# Side-chain replacements in a minibinder against an archaeal PRC-barrel protein

The starting design was a 93-residue minibinder, modelled with its third strand paired along an exposed strand of the target, a PRC-barrel domain-containing protein from Archaea. All structures and binding effects described here were computed, and none was measured.

Target sequence: MLEEASELMGLQVYTSAGIYLGNVTNLVIDIDKKKVEGLFINETNPLLVEESKAVSVPFRWIQSIGDIIILRYFPKRVSSKKPAAKI

Starting design: RRVRFVKVESDDGSFTFGIEFELDFSSGSKPFRIFLIQKGFKSKKEFIRAAIEALKELKKNGRKFSEEFLEALDILEEALEEELEEEEEEEEE

Folding the sequences together gives this model.
Amino acid sequence: MLEEASELMGLQVYTSAGIYLGNVTNLVIDIDKKKVEGLFINETNPLLVEESKAVSVPFRWIQSIGDIIILRYFPKRVSSKKPAAKI
Amino acid sequence: RRVRFVKVESDDGSFTFGIEFELDFSSGSKPFRIFLIQKGFKSKKEFIRAAIEALKELKKNGRKFSEEFLEALDILEEALEEELEEEEEEEEE
Repeated sequence: MLEEASELMGLQVYTSAGIYLGNVTNLVIDIDKKKVEGLFINETNPLLVEESKAVSVPFRWIQSIGDIIILRYFPKRVSSKKPAAKI
Repeated sequence: RRVRFVKVESDDGSFTFGIEFELDFSSGSKPFRIFLIQKGFKSKKEFIRAAIEALKELKKNGRKFSEEFLEALDILEEALEEELEEEEEEEEE
């Protein structure tokens, strides 16, 4: 899985619906489990993540890694923000 | 090389503390950026001790990692050992 960790740096990440999420900026190591836990995206697509906040993507959310990364799961935080403001 | 403590917000609104480590190779390779995270952060000293142990374990089991990644882990471990020594000096009172 992480045989070439440097090759993951900068890869584009997409949701299963094909929506661009962001680019990988960091590897995440869980020091309690003593393993590489996932990937970190410092700036995210504001359509998916409120305020383009950074997110940590655990490997269990990843469907495939190749030239790009495709997620099998991503929570819909953006869809819930400020629905009251439309009233 | 650069080591700094950061706070990371999860998608459910919880927070995790970690260390961001960035290593620029002199040859112009892409910088490695590594977050070390701990669920249930208790203290900086305990976090650093756990991180050093985790890095040693990763390197022990990491013969499939690239040489660049293994070198980054070595440099990060050395930086954390320096940080731990500073923390122990402050807390030996």

Binder residues Arg33, Phe35 and Ile37 formed backbone hydrogen bonds with the target's Leu27, Ile29 and Ile31. Beside this pairing, the binder's Ile34, Leu36 and first helix enclosed the target's Ile29 and Ile31. Further along the binder, Phe65 rested against the target's Leu2, and Phe69 against its Ala5, Leu27 and Val36. Each design below was compared with the parent sequence, meaning the best one found up to that point.

## F32L

The predicted affinity of the F32L design came out ahead of that of the starting sequence. On the binder's third strand, Phe32 had lain against Ala5 and Ser6 in a target helix, whereas leucine touched Ala5 and Met9. A smaller aliphatic side chain may have fitted more easily beside the flexible methionine. The replacement was carried forward.

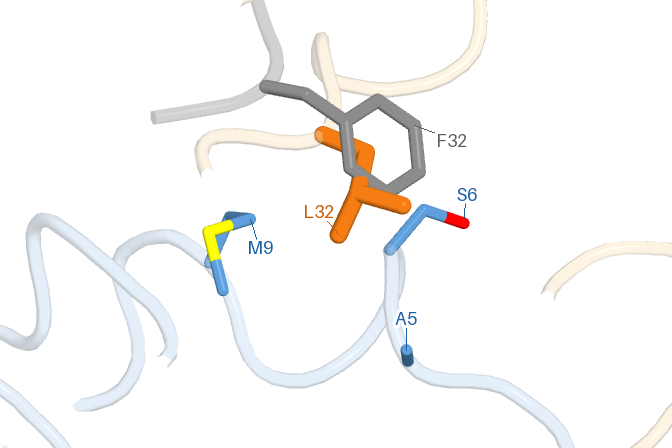
F32L beside the target's Ala5, Ser6 and Met9, with the old side chain in gray, the new one in orange and target residues in blue. Here and below, any dashes link polar atoms that lie close in one sampled model; the discussion ignores those that don't recur across predictions.

## F35L

The next replacement, F35L, was predicted to help binding. Like the phenylalanine before it, this third-strand leucine met the target's Asn26 and Phe40 and made backbone hydrogen bonds with its Leu27 and Ile29. The unchanged contacts did not explain the gain. Leu35 joined the parent sequence.

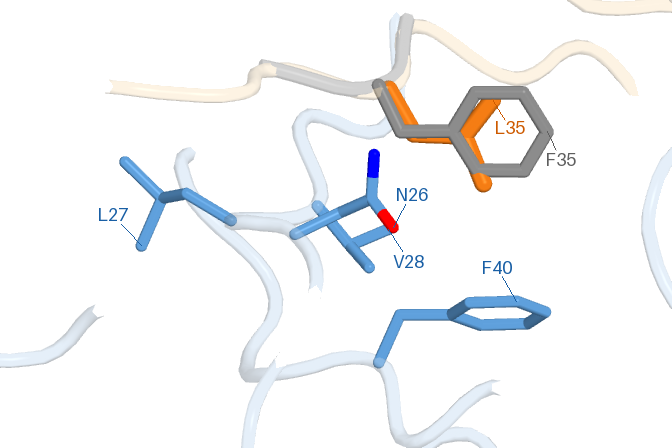
F35L with the target's Asn26, Leu27, Val28 and Phe40.

## Q38L

Q38L left computed binding essentially unchanged. In the loop after the binder's third strand, Gln38 had touched the target's Ile31 and hydrogen-bonded to its Asp32. Leucine, lacking a polar side chain, kept only the Ile31 contact. Elsewhere, the binder's Glu53 gained a salt bridge to the target's Lys34, while its Leu32 and Phe47 lost contact with the target's Ser6 and Ile31, respectively. These changes may have cancelled out, and Gln38 was retained.

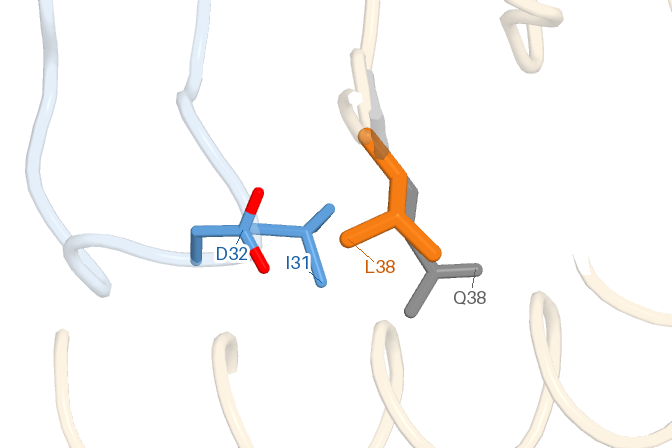
Q38L next to the target's Ile31 and Asp32.

## K7P+F15V+E20A

K7P+F15V+E20A registered a predicted gain in affinity. On the binder's first strand, Lys7 had only grazed the target's Ala85. On the second, Phe15 had made no lasting target contact, and Glu20 had hydrogen-bonded to the target's Asn26. None of the new residues engaged the target steadily, and the binder's Gln38 and Phe47 no longer packed against the target's Ile31. The contacts therefore offered no reason for the improvement, nor could any one replacement be credited. All three were carried forward.

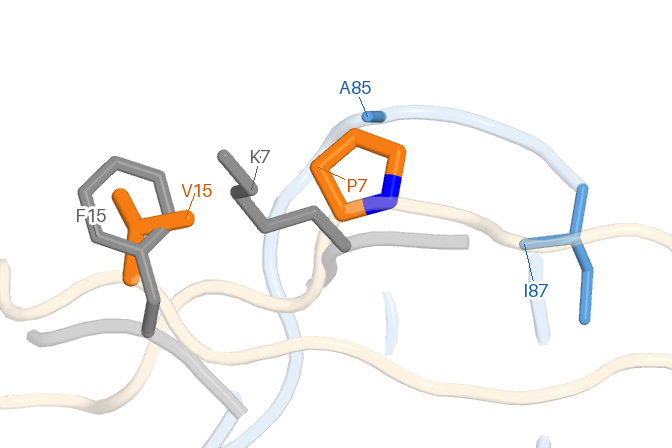
K7P and F15V, shown with the target's Ala85 and Ile87.

## K30M+L35W+A54Q

Set against the parent sequence, K30M+L35W+A54Q fell far behind in predicted affinity. In the parent, the binder's loop residue Lys30 had touched the target's Met9 and hydrogen-bonded to its backbone. The binder's Leu35 had met the target's Asn26, Phe40 and Ile87, and Ala54, in the binder's first helix, had sat against the target's Ile31 and Lys34.

The new design could not be placed reliably on the target. Methionine cannot donate lysine's side-chain hydrogen bond, and the other two replacements added bulk at the interface, so any of them might have contributed. None was kept.

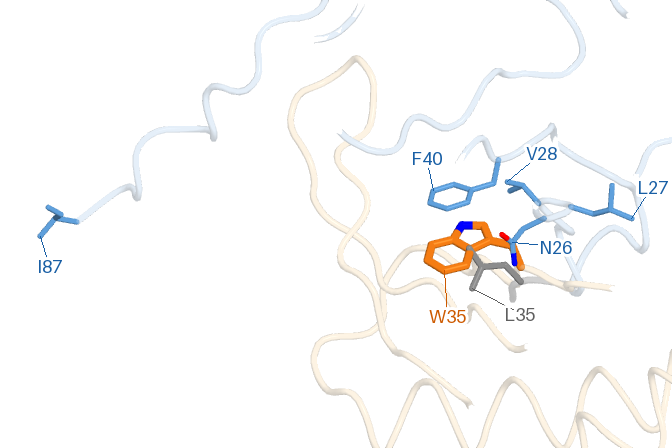
L35W among the target's Asn26, Leu27, Val28, Phe40 and Ile87.

## I37V

As for I37V, it made no appreciable difference to predicted binding. Valine preserved the backbone hydrogen bonds from this third-strand position to the target's Ile29 and Ile31, and it also touched the target's Val28 and Asp30. Both side chains are β-branched and well suited to strands, which probably made them interchangeable here. The parent sequence kept Ile37.

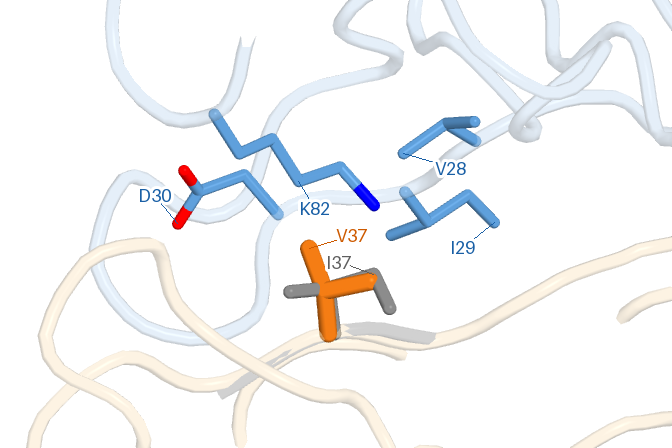
I37V alongside the target's Val28, Ile29, Asp30 and Lys82.

## I34Q+Q38N+A54E

I34Q+Q38N+A54E greatly weakened modelled binding. Previously, the binder's third-strand Ile34 had rested on the target's Ile29, its Gln38 had brushed the target's Ile31 and Asp32, and its Ala54 had adjoined the target's Ile31 and Lys34. No dependable bound arrangement emerged for the new design. Placing an amide and a charge against the target's two isoleucines plausibly disrupted the hydrophobic packing, although the effects could not be separated. The design was discarded.

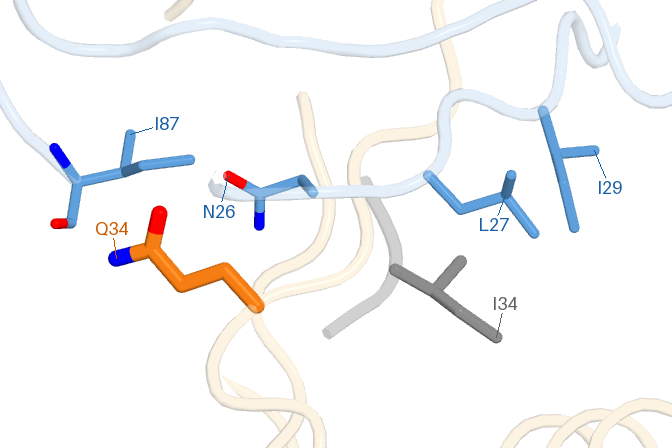
I34Q laid onto the earlier design's pose, with the target's Asn26, Leu27, Ile29 and Ile87.

## L35F

L35F registered a predicted loss of affinity. The restored phenylalanine kept the strand pairing and the contacts with the target's Asn26 and Phe40, but touched the target's Ala85 in place of Ile87. The binder's Phe47 also regained contact with the target's Ile31. Together with F35L, this showed a computed preference for leucine in two sequence backgrounds, perhaps because it fitted the site more comfortably than a rigid ring. Leu35 stayed.

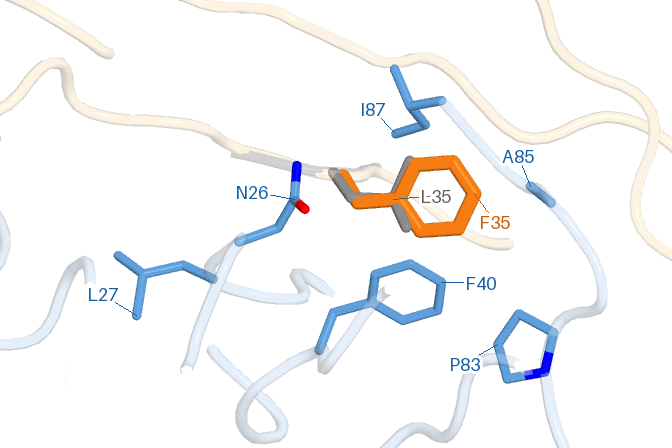
L35F with target residues including Asn26, Phe40, Ala85 and Ile87.

## D11H+L36V+F65M

The expected affinity of D11H+L36V+F65M came out behind that of the parent sequence. The binder's loop residue Asp11 had scarcely reached the target's Ser79 and Lys81, whereas histidine lay against the target's Val55 and Arg77 and hydrogen-bonded to the latter. The binder's Val8, Glu9 and Gln38 also gained contacts with the target's Phe40, Lys53 and Ile31, respectively.

However, shortening Leu36 on the binder's third strand removed its contact with the target's Ile29, leaving only Ile31. Methionine at loop position 65 held neither of phenylalanine's target partners, Leu2 and Val36. These hydrophobic losses may have outweighed the new contacts, and the design was not retained.

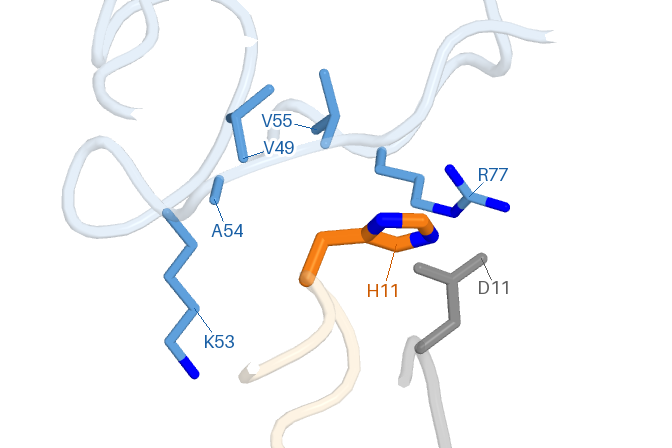
D11H near the target's Lys53, Val55 and Arg77, with the old binder laid onto the new pose.

## V8I

The replacement V8I was predicted neither to help nor to hurt binding. On the binder's first strand, valine had rested on the target's Pro83, while isoleucine only skimmed the target's Ile87. The extra carbon apparently found little to gain along this terminal loop, and Val8 remained.

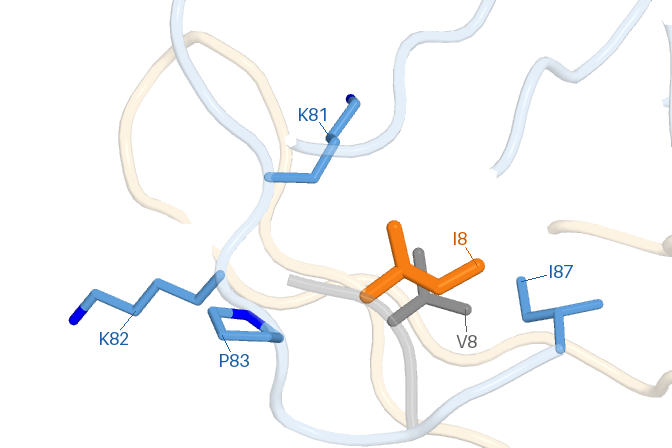
V8I with the target's Lys81, Lys82, Pro83 and Ile87.

## F65V

F65V sharply weakened predicted binding. Valine lost the contacts that this binder loop position had made with the target's Leu2 and Val36, and the binder shifted on the target. Its Lys30 let go of the target's Met9, and its Arg33 of the target's Thr25. New contacts from the binder's Gln38 and Phe47 around the target's Ile31 and Asp32 did not compensate. The aromatic ring thus seemed to anchor the binder in a way that a short side chain could not. Phe65 was kept.

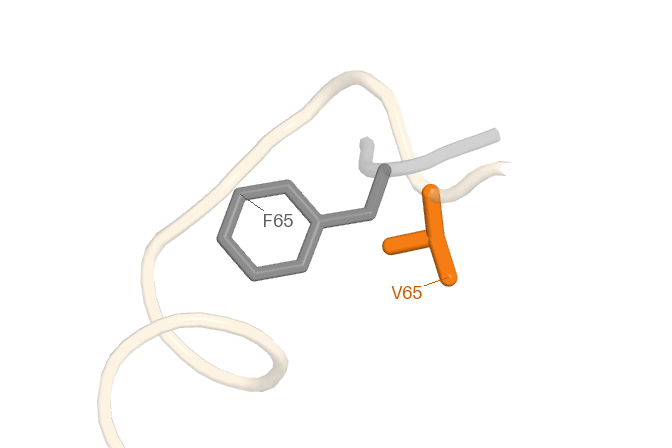
F65V, with the old binder laid onto the new pose and no target residue close enough to draw.

## L58G

L58G registered a large predicted loss of affinity. From the binder's first helix, Leu58 had reached the target's Ile29, Lys35 and Val36, and glycine maintained none of these contacts. Removing the side chain probably left a gap in the hydrophobic interface, and glycine's flexibility may also have destabilized the helix. The replacement was dropped.

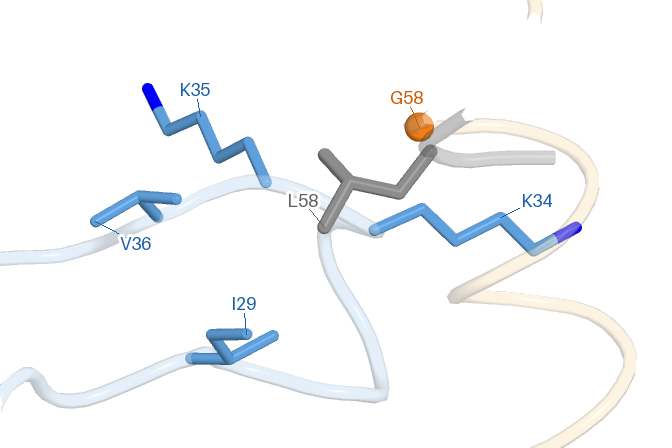
L58G facing the target's Ile29, Lys34, Lys35 and Val36.

## E87V

In computed affinity, E87V came out ahead of the parent sequence. The position lay in the glutamate-rich end of the binder's second helix, where neither side chain made sustained contact with the target. The contacts thus left the gain unexplained. Val87 was taken into the parent sequence.

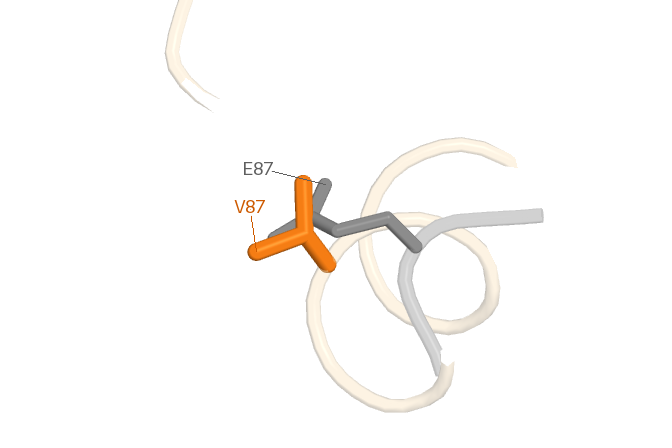
E87V on the binder, with no target residue near enough to be shown.

## E9L+I37V+Q38S

The combination E9L+I37V+Q38S was predicted to hurt binding severely. On the binder's first strand, Glu9 had formed a salt bridge with the target's Lys53 and touched its Ala84, and leucine did neither. The binder's Val37 reproduced isoleucine's contacts, while Ser38 met the target's Ile31 and hydrogen-bonded to Asp32, both of which glutamine had only brushed. Elsewhere, the binder's Glu68 gained a hydrogen bond to the target's Ser6, and its Leu35 parted from the target's Ile87.

Since I37V alone had been neutral earlier, the lost charge pair or the serine seemed the likelier cause, though neither was isolated. The parent sequence stood.

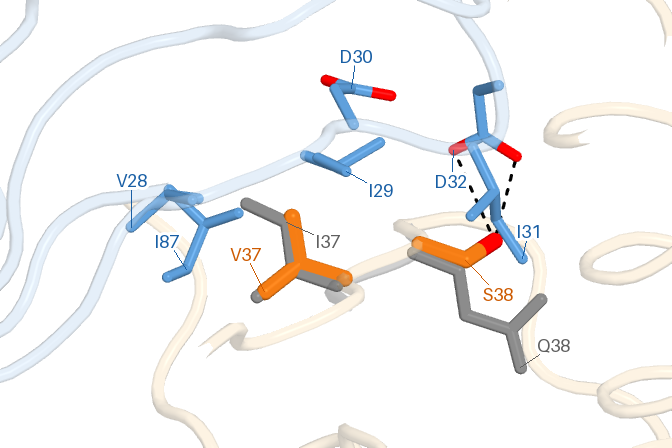
I37V and Q38S along the target's Val28, Ile29, Asp30, Ile31 and Asp32.

## E9L+S10E+F65Y

E9L+S10E+F65Y weakened modelled binding. Leucine at binder position 9 again gave up the salt bridge to the target's Lys53, and merely grazed the target's Ala54. Neighbouring position 10 had no steady target contact as either serine or glutamate. The binder's Tyr65 still lay against the target's Leu2, but its Leu58 lost contact with the target's Val36. A second decline involving E9L suggested that the salt bridge was useful, although other replacements accompanied it both times. The design was set aside.

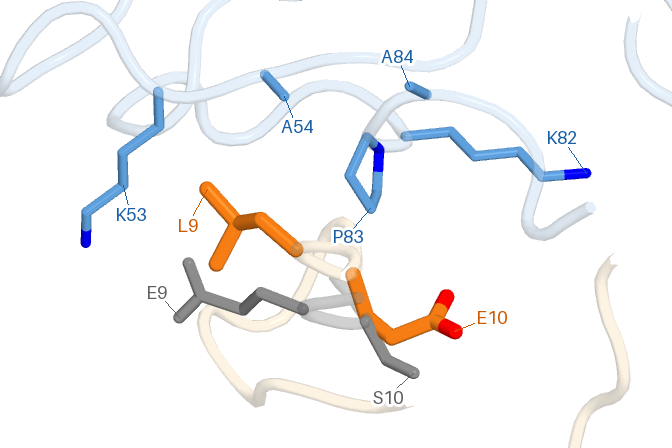
E9L and S10E with the target's Lys53, Ala54, Lys82, Pro83 and Ala84.

## A54Q

A54Q registered a steep predicted fall in affinity. Glutamine at this position in the binder's first helix still touched the target's Ile31 and Lys34, and the only contact lost was between the binder's Leu35 and the target's Ile87. That hardly accounted for so large an effect, but a long polar side chain may have fitted poorly where the helix approached the target closely. This reading was consistent with the large losses in both earlier designs carrying glutamine or glutamate here. Alanine was retained.

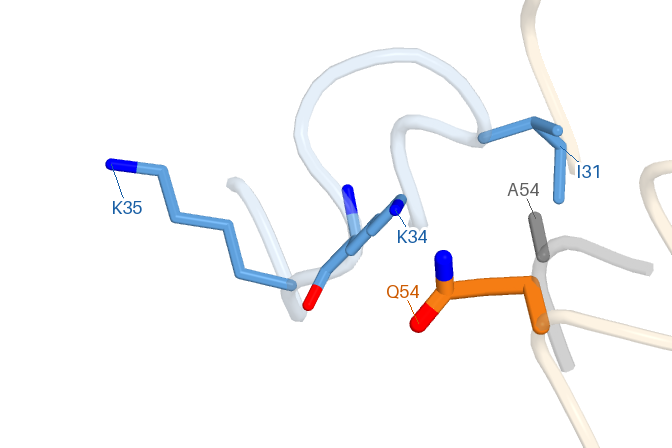
A54Q against the target's Ile31, Lys34 and Lys35.

## K7P+F15V+E20A+F32L+F35L+E87V

The best design overall carried these six replacements. It was predicted to bind far better than the starting design, and its interface was modelled with confidence.

Final design: RRVRFVPVESDDGSVTFGIAFELDFSSGSKPLRILLIQKGFKSKKEFIRAAIEALKELKKNGRKFSEEFLEALDILEEALEEELEEVEEEEEE

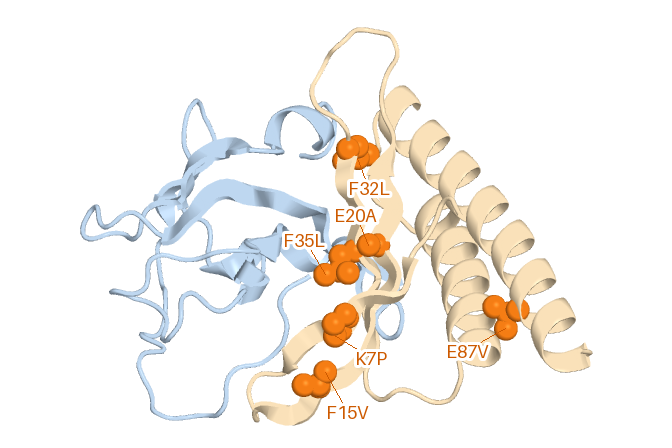
The whole final complex, with the target in pale blue, the binder in pale orange and the side chains that differ from the start as orange spheres.

The predictions favored a binder that paired its backbone, through positions 33, 35 and 37, with the target's Leu27 to Ile31, and surrounded that pairing with fitted hydrophobic side chains. Leucine was preferred to phenylalanine at binder positions 32 and 35, and either isoleucine or valine served at 37. The binder's Ile34 and Leu36 covered the target's Ile29 and appeared worth preserving, although they were changed only in combinations.

Beyond the strand, the predictions favored a small alanine at binder position 54 beside the target's Ile31, a leucine at 58 reaching the target's Ile29 and Val36, and a phenylalanine at 65 against the target's Leu2. More tentatively, they supported a glutamate at binder position 9 opposite the target's Lys53. Binder positions 8 and 38 tolerated the single replacements tried, while K7P+F15V+E20A and E87V helped for reasons the contacts did not reveal. The changes to avoid, on this computed evidence, were shrinking the binder's anchors at 58 and 65 and placing long polar or charged side chains against the target's Ile29 and Ile31, most clearly at binder position 54.